# A nanobody on the helices of a tetratricopeptide repeat protein

A small, polar serine sat among isoleucines and a valine at the centre of the site examined here. The target was a tetratricopeptide repeat protein from Synechocystis, or possibly one domain of it, and the binder was a 112-residue nanobody.

Target sequence: MKDYKGAISDFSSAIVTNSQSAVAYNFRGLAKSYLGEHKSAIVDFSKAIAIESSDFAIYNSIGIAEHCLKQYIGAIGDYDKAIEINSQFAITYNRRGVAKHYLGDYKGAIADYNKALQVNPDYTEAKENKAVTESKIGRQWRFW

Starting nanobody: EVQLVESGGGLVQAGGSLRLSCVASGITSGSKFMAWYRQPPGNERDWVATILYDIPVYADSVKGRFTVSRDNAKNTLYLQMNSLEPEDTATYYCWDFRRSIWGQGTLVTVSS

The predicted pose of the binder on its target:
């Protein structure tokens, strides 16, 4: 079970101790995004950027926040930026694949899940997402 | 290539108003995730306001006085600054979250 409220409390304490922690603002914003506290999440991401504008983790978190708002095209754009900065973070490929799946780009989603598995072969979530998306492609082949 | 160009800065008396513009060029559609930051002379860059799609948010220091908005047809981000105070003196930058680019900045000086 994810404890987003506990995470917010912990990162809030970290910010009190060090008000210049881009990491703490970033992950507090991410936890707020998962709770649907979108305005508050945007505030935290904005403060993180003021401290450090080149950290790939911030763009990954922003992509997730956009995904929670069902803004999948925007989410893909931010995941693209995160990957440009750090191409070895399997989670971002998996997240971009899920966004592509929701847009109906199943082949693009499979390609991204495969990239996630190339980076981390034991990534269970990417394997599961790939299987779900492959079932959509299989149905398409049957009907054409 | 994408460039951000801020304009509308200048010298204004305390209590006055200014409207800043940030025009995005080299793109076919404007970014949906943009912000205003400011850097007071000799100080660190501060966040001012952000707009994500239709969701505007503001720093506490400007809430109620500043309004961020966007004209998608013109690929332009605006910052309406009312009730200006000397503490608002800074170079104002626009930021495009998706492209990770800063504008050149526009100087706002508020005299007491």
């Amino acid at each position: 079970m994810k404890d987003y409220k506990g995470a917010i409390s912990d990162f809030s304490s970290a910010i009190v101790t060090n008000s210049q922690s881009a990491v703490a603002y970033n992950f507090r914003g991410l936890a707020k995004s998962y709770l649907g506290e979108h305005k508050s999440a945007i505030v935290d991401f904005s403060k993180a950027i003021a401290i450090e504008s080149s950290d790939f983790a911030i763009y990954n978190s922003i992509g997730i926040a956009e995904h929670c708002l069902k803004q999948y095209i925007g989410a893909i754009g931010d995941y693209d930026k995160a990957i440009e900065i750090n191409s070895q973070f399997a989670i971002t490929y998996n997240r971009r694949g899920v966004a592509k799946h929701y847009l109906g780009d199943y082949k693009g989603a499979i390609a991204d899940y495969n990239k996630a598995l190339q980076v981390n072969p034991d990534y269970t979530e990417a394997k599961e997402n790939k299987a779900v998306t492959e079932s959509k492609i299989g149905r398409q082949w049957r009907f054409w | 290539e994408v460039q951000l160009v801020e304009s509308g800065g200048g010298l204004v008396q305390a209590g006055g108003s200014l409207r800043l513009s940030c025009v995005a060029s080299g793109i076919t559609s404007g970014s949906k995730f943009m912000a205003w930051y400011r850097q007071p002379p000799g100080n660190e860059r501060d966040w001012v306001a952000t707009i994500l799609y239709d969701i505007p948010v503001y720093a506490d220091s400007v809430k109620g006085r500043f309004t961020v908005s966007r004209d998608n047809a013109k690929n332009t981000l605006y910052l309406q600054m009312n009730s200006l105070e000397p503490e608002d003196t800074a170079t104002y930058y626009c930021w495009d979250f998706r492209r990770s680019i800063w504008g050149q900045g526009t100087l706002v000086t508020v005299s007491s």

Structures and outcomes alike were computed, not measured, with each change judged by how a model scored the predicted interface. Residues are numbered sequentially along each chain, not by an antibody scheme.

The central serine, target Ser46, was hydrogen-bonded to the nanobody's Tyr37, Trp47 and Thr50. On one side, the CDR2 loop covered target Lys39, Ile42 and Leu69. On the other, CDR3 reached target Ile49, Tyr59 and Ile62. Each mutant was made from the best design so far, called the current lead, and compared with it.

## 1. F97L

Phe97, in CDR3 of the starting design, rested against target Ile49 and Ile62. Replacing it with leucine was predicted to be highly advantageous, and the mutant became the current lead.

Leu97 kept the contact with Ile62, exchanged Ile49 for Tyr59, and formed a backbone hydrogen bond to that tyrosine. The nanobody's Phe33 gained contact with target Phe45 and Ile49, while its Leu52 lost target Leu69. The smaller side chain probably let CDR3 settle against Tyr59 and left room for Phe33 in the hydrophobic patch.

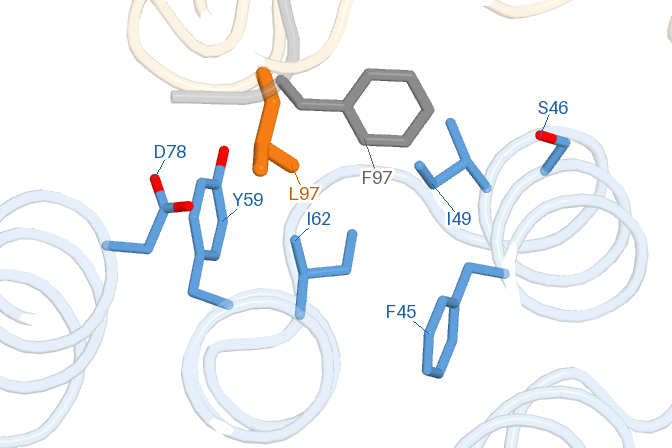
F97L among target Ile49, Tyr59 and Ile62, with the old side chain in gray, the new one in orange and target residues in blue. The close-ups each come from a single predicted structure, whose polar contacts are dashed; the text counts only contacts that most of the models share.

## 2. T28P

Thr28, in CDR1, had no steady contact with the target. The proline mutant was far inferior by the score and was discarded.

The model could not place it on the target with confidence, and no direct contact explains why. Proline restricts the backbone and lacks an amide hydrogen, so it may have distorted the loop leading to the nanobody's Phe33.

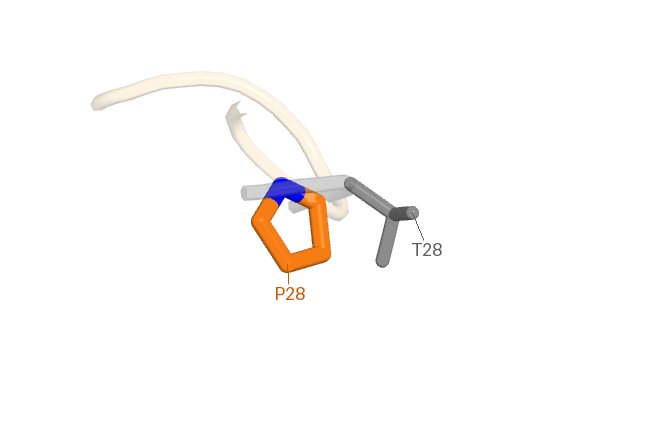
The T28P substitution, with no target residue near enough to be drawn.

## 3. L52N and R99Y

Leu52 of CDR2 lay against target Ile42, whereas Arg99 of CDR3 only grazed target Lys81. Together, the substitutions were predicted to be severely damaging, and neither was kept.

No reliable binding orientation emerged. Asparagine is a polar partner for an isoleucine, and tyrosine removed a charge from CDR3 while adding a ring. Either could have been responsible.

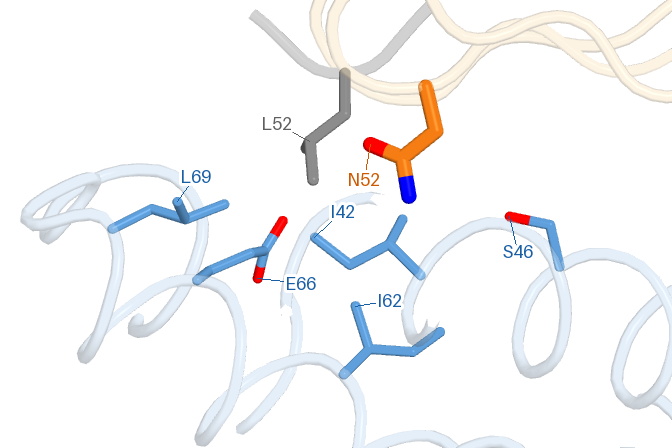
L52N shown with target Ile42, Glu66 and Leu69.

## 4. Y53R

Tyr53, in CDR2, hydrogen-bonded to target Glu66 and leaned on both that residue and Gln71. With arginine in its place, the design fell far below the current lead by the score.

Although arginine might be expected to pair with a glutamate, Arg53 engaged only Gln71, through packing and a hydrogen bond. Across the interface, the nanobody's Leu97 and Ser100 both lost their hydrogen bonds to target Tyr59. The rigid tyrosine may have held its hydroxyl at Glu66 and steadied the whole nanobody in a way that a flexible chain could not.

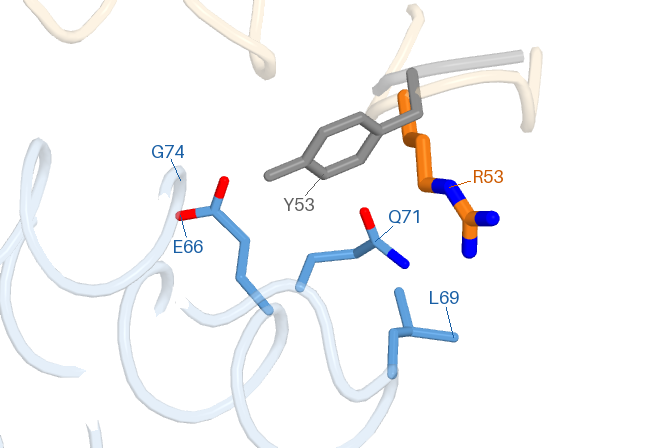
Y53R beside target Glu66, Leu69 and Gln71.

## 5. L52I and P56E

This mutant altered two CDR2 residues: Leu52, which touched target Ile42, and Pro56, which brushed target Lys39. The pair was predicted to be strongly damaging, so the current lead stood.

The modelled complex was too uncertain to yield contacts. Isoleucine is as hydrophobic as leucine but branches closer to the backbone, which might have crowded the loop. Removing proline could also have changed the loop's shape, and this mutant alone could not separate the effects.

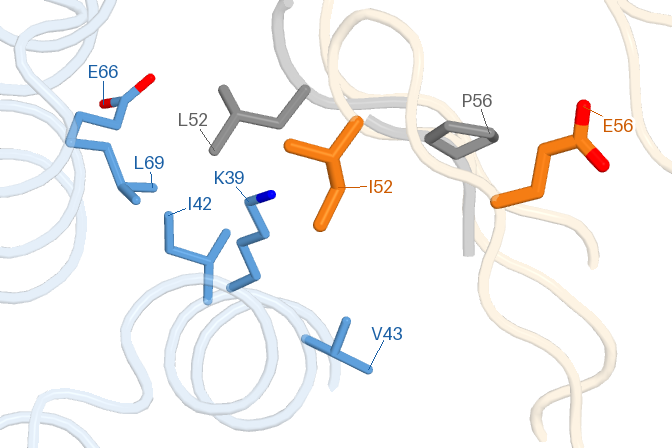
L52I and P56E with target Lys39, Ile42, Val43 and Leu69.

## 6. Y53I

Here isoleucine replaced the nanobody's Tyr53, the partner of target Glu66 and Gln71. By the score, the mutant was markedly inferior, and tyrosine was retained.

No dependable placement was found. Isoleucine is shorter and cannot hydrogen-bond through its side chain. Taken with Y53R, this suggested that neither polarity nor hydrophobic bulk sufficed at a position where tyrosine offered both a flat ring and a hydroxyl.

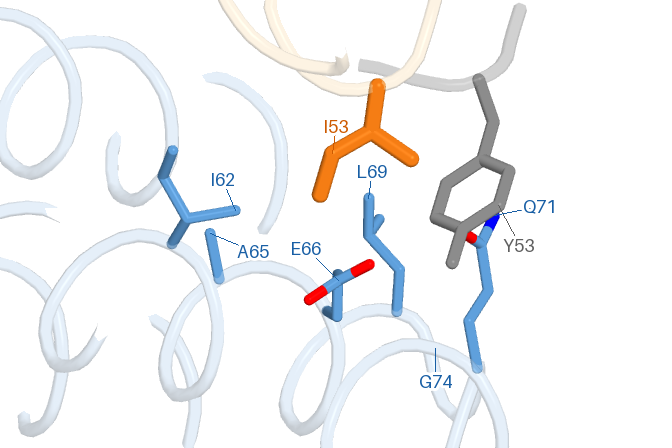
Y53I near target Glu66, Leu69 and Gln71.

## 7. I55F

Ile55 of CDR2 nestled against target Lys39, Ile42 and Leu69. Enlarging it to phenylalanine was predicted to be very damaging, and the substitution was dropped.

Phe55 touched the same residues, so the contacts did not account for the result. A rigid ring may simply have fitted this surface less well than a compact, branched side chain.

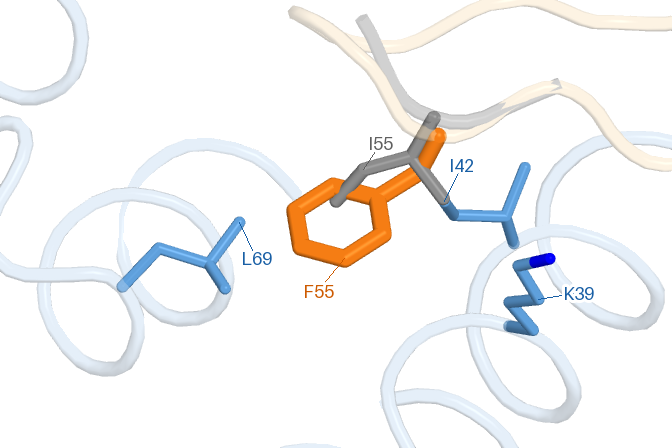
I55F against target Lys39, Ile42 and Leu69.

## 8. I55F and S100N

The same substitution at Ile55, the neighbour of target Lys39, Ile42 and Leu69, was combined with one at Ser100 in CDR3, which hydrogen-bonded to target Tyr59. The double mutant proved far inferior by the score and did not replace the current lead.

This time the model found no convincing complex. The larger asparagine may have upset the bond to Tyr59, but I55F had already been predicted to be damaging alone, so the effect of S100N remained uncertain.

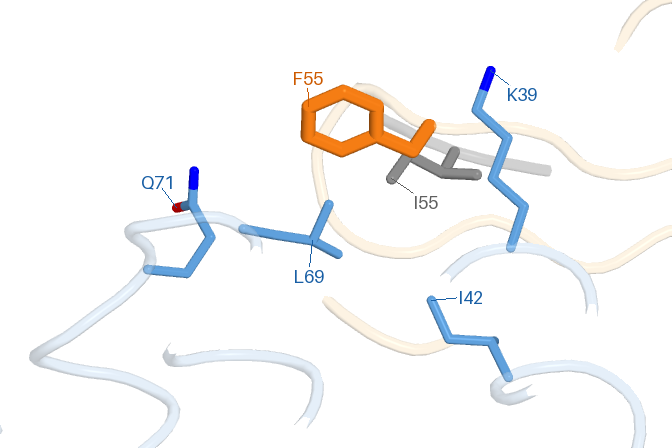
I55F, from the double mutant, with target Lys39, Ile42, Leu69 and Gln71.

## 9. P56E and L97H

Pro56 of CDR2 had only a glancing contact with target Lys39. Leu97 of CDR3 lay against target Tyr59 and Ile62, with its backbone hydrogen-bonded to the tyrosine. Changing both was predicted to be advantageous, and this mutant became the current lead.

Glu56 remained at the fringe of Lys39. His97 preserved the leucine's contacts and added a hydrogen bond to target Asp78. A compact ring with polar nitrogens seemed well suited to this boundary between hydrophobic and acidic surface. The new bond was a plausible source of the gain, although neither substitution was tested alone. The presence of P56E in an improved design also made L52I the likelier cause of the loss in mutant 5.

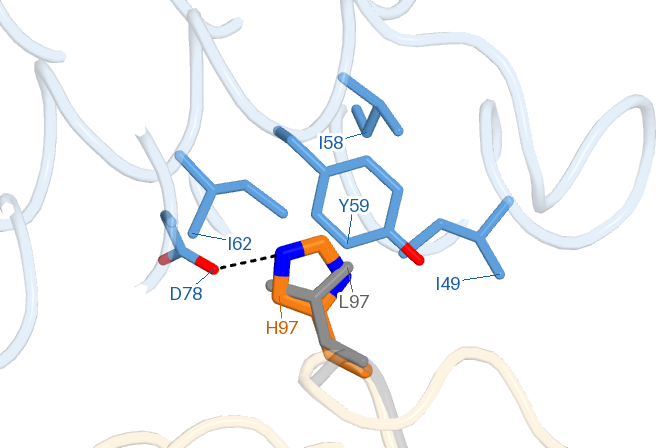
L97H among target Tyr59, Ile62 and Asp78.

## 10. F33M and V57E

Phe33 of CDR1 contacted target Phe45, Ile49 and Ile62, while Val57 of CDR2 contacted target Lys39, Ile42 and Val43. The combined substitutions were predicted to be heavily damaging and were not carried forward.

The nanobody shifted, leaving Met33 against target Ser46 and Glu57 against Val43 alone. Its Tyr37 lost target Ile49 and the hydrogen bond to the Ser46 backbone, and its Trp47 lost Val43. Framework residues Glu44, Arg45 and Asp46 instead met target Gln20, outside the original site. Both the loss of a ring and the arrival of a charge on hydrophobic surface could have contributed.

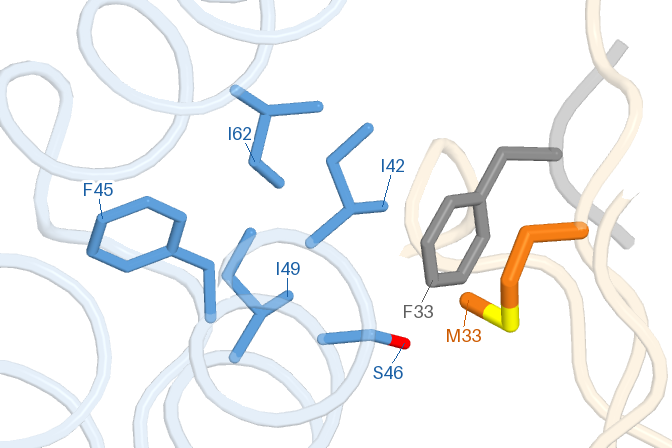
F33M with target Phe45, Ser46, Ile49 and Ile62.

## 11. F33V

The nanobody's Phe33, bridging target Phe45, Ile49 and Ile62, was next changed on its own. The valine mutant was much inferior by the score, so phenylalanine stayed.

Val33 reached only target Ile42, and the nanobody again slid toward target Gln20. Its Tyr37 and Trp47 lost their hydrogen bonds to target Ser46, and Tyr37 parted from Ile49. A similar displacement with both methionine and valine suggested that the aromatic ring held the nanobody in register.

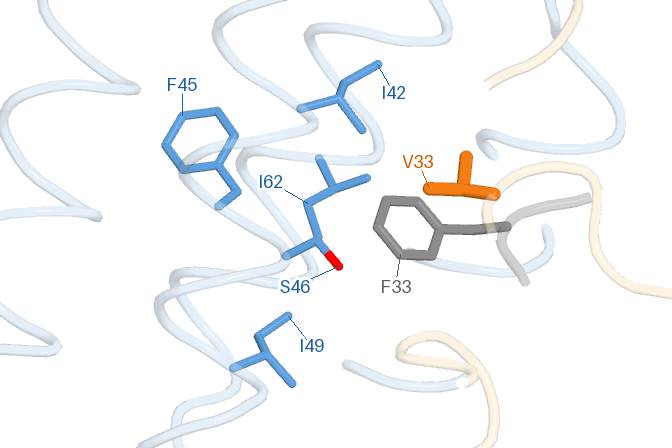
F33V with target Ile42, Phe45, Ile49 and Ile62.

## 12. V57W and W95T

Val57 of CDR2 sat on target Lys39, Ile42 and Val43, and Trp95 of CDR3 covered target Ile49 and Ser53. Enlarging the first while shrinking the second was predicted to be severely damaging, and the current lead was unchanged.

The mutant could not be positioned with any certainty. Tryptophan may have overfilled the valine's space, and threonine may have left Ile49 partly uncovered, but their separate effects were unknown.

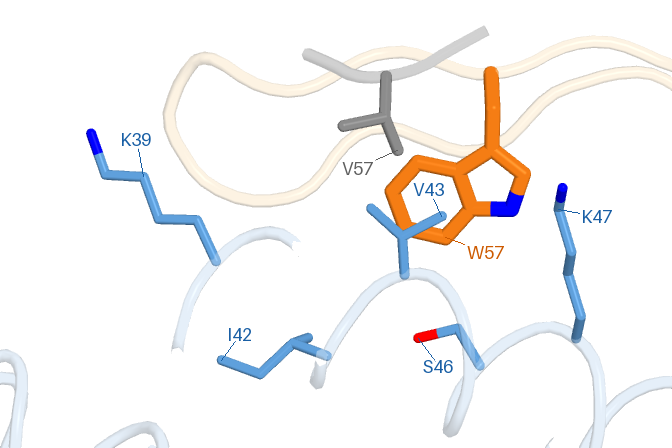
V57W beside target Lys39, Ile42 and Val43.

## 13. H97M

His97 in CDR3 lay against target Tyr59 and Ile62, hydrogen-bonding to Tyr59 through its backbone and also to target Asp78. Methionine here was far inferior by the score, and histidine was kept.

Met97 retained the backbone bond but lost Asp78, and it packed against Ile49 instead of Tyr59 and Ile62. The backbone bond was therefore not enough. Phenylalanine had also touched Ile49 and missed Tyr59, suggesting that leucine and histidine fared better because they fitted against Tyr59 and Ile62 together.

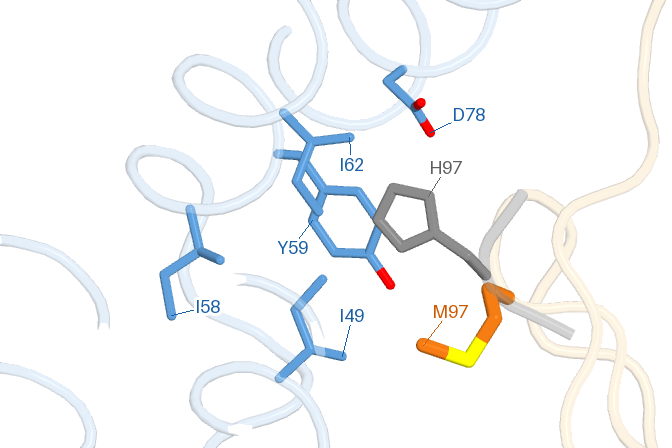
H97M among target Ile49, Tyr59, Ile62 and Asp78.

## 14. E56T

Glu56 of CDR2 made only marginal contact with target Lys39. Threonine was predicted to be tolerated, scoring about the same, and the current lead was retained.

Thr56 was equally peripheral. The negative charge therefore appeared to contribute little, despite the nearby lysine. This strengthened the case for His97 in mutant 9, without excluding a benefit from removing the proline.

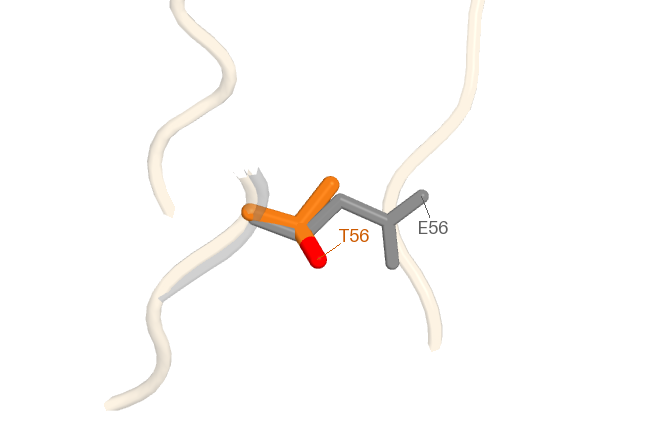
The E56T substitution, with no target residue within drawing distance.

## 15. T50L

Thr50 of CDR2 touched target Ile42 and hydrogen-bonded to target Ser46. Its replacement by leucine was predicted to be highly damaging and was rejected.

Leu50 contacted Ile42, Val43 and Ser46, but had no hydroxyl to offer the serine. The nanobody's Trp47 also lost its bond to Ser46, while its Phe33 and Tyr37 lost target Phe45 and Ile49, respectively. New contacts did not compensate: nanobody Asp46 formed a salt bridge with target Lys47, and Arg98 reached target Tyr59 and Lys81. The bulkier, nonpolar side chain probably pried apart the centre of the interface.

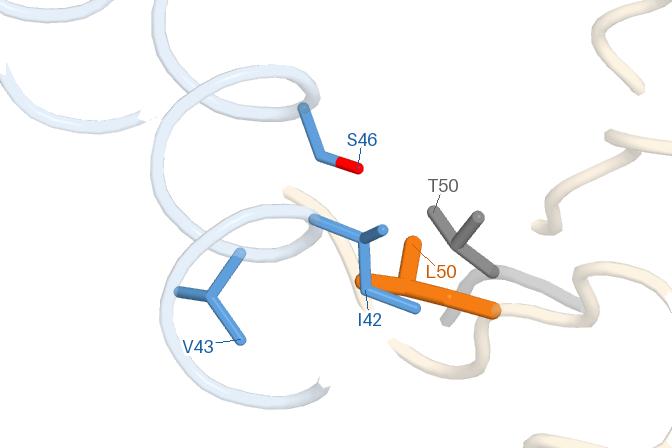
T50L against target Ile42, Val43 and Ser46.

## The final design

The best design was mutant 9, which differed from the start by P56E and F97H, the latter reached by way of leucine. It was far superior to the starting nanobody by the score, and its interface was predicted with confidence.

Final nanobody: EVQLVESGGGLVQAGGSLRLSCVASGITSGSKFMAWYRQPPGNERDWVATILYDIEVYADSVKGRFTVSRDNAKNTLYLQMNSLEPEDTATYYCWDHRRSIWGQGTLVTVSS

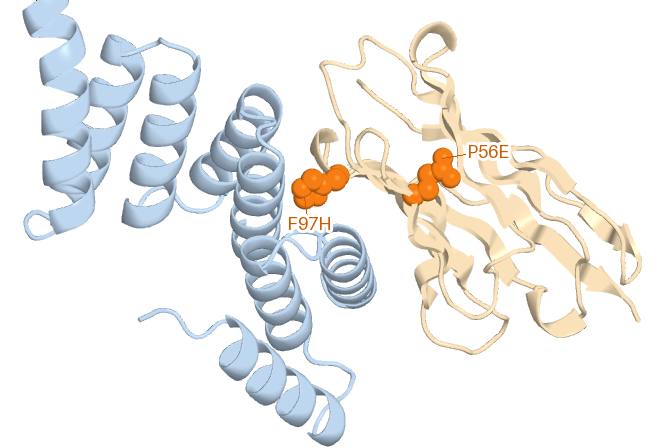
The whole final complex, with the target in pale blue, the nanobody in pale orange and the side chains that differ from the start as orange spheres.

## What the predictions favored

At the centre, the predictions favored a small hydroxyl-bearing residue at nanobody position 50, joining Tyr37 and Trp47 in hydrogen bonding to target Ser46. The adjacent patch of target Phe45, Ile49 and Ile62 called for the aromatic ring of Phe33. Position 97 did best with a compact side chain against target Tyr59 and Ile62, preferably a histidine that also reached Asp78. In the final model, nanobody Arg98 formed a salt bridge with that aspartate, Ser100 bonded to Tyr59, and Trp95 and Trp102 covered target Ile49 and Ser53, though none was tested alone.

In CDR2, the models preferred tyrosine at 53 for target Glu66 and Gln71, and isoleucine at 55 for target Lys39, Ile42 and Leu69. Leu52 and Val57 appeared worth keeping against Ile42, on the weaker evidence of double mutants, while position 56 accepted either glutamate or threonine. The predictions argued against proline at 28, extra hydrophobic bulk at 50 or 55, removal of the ring at 33 or 53, and phenylalanine or methionine at 97.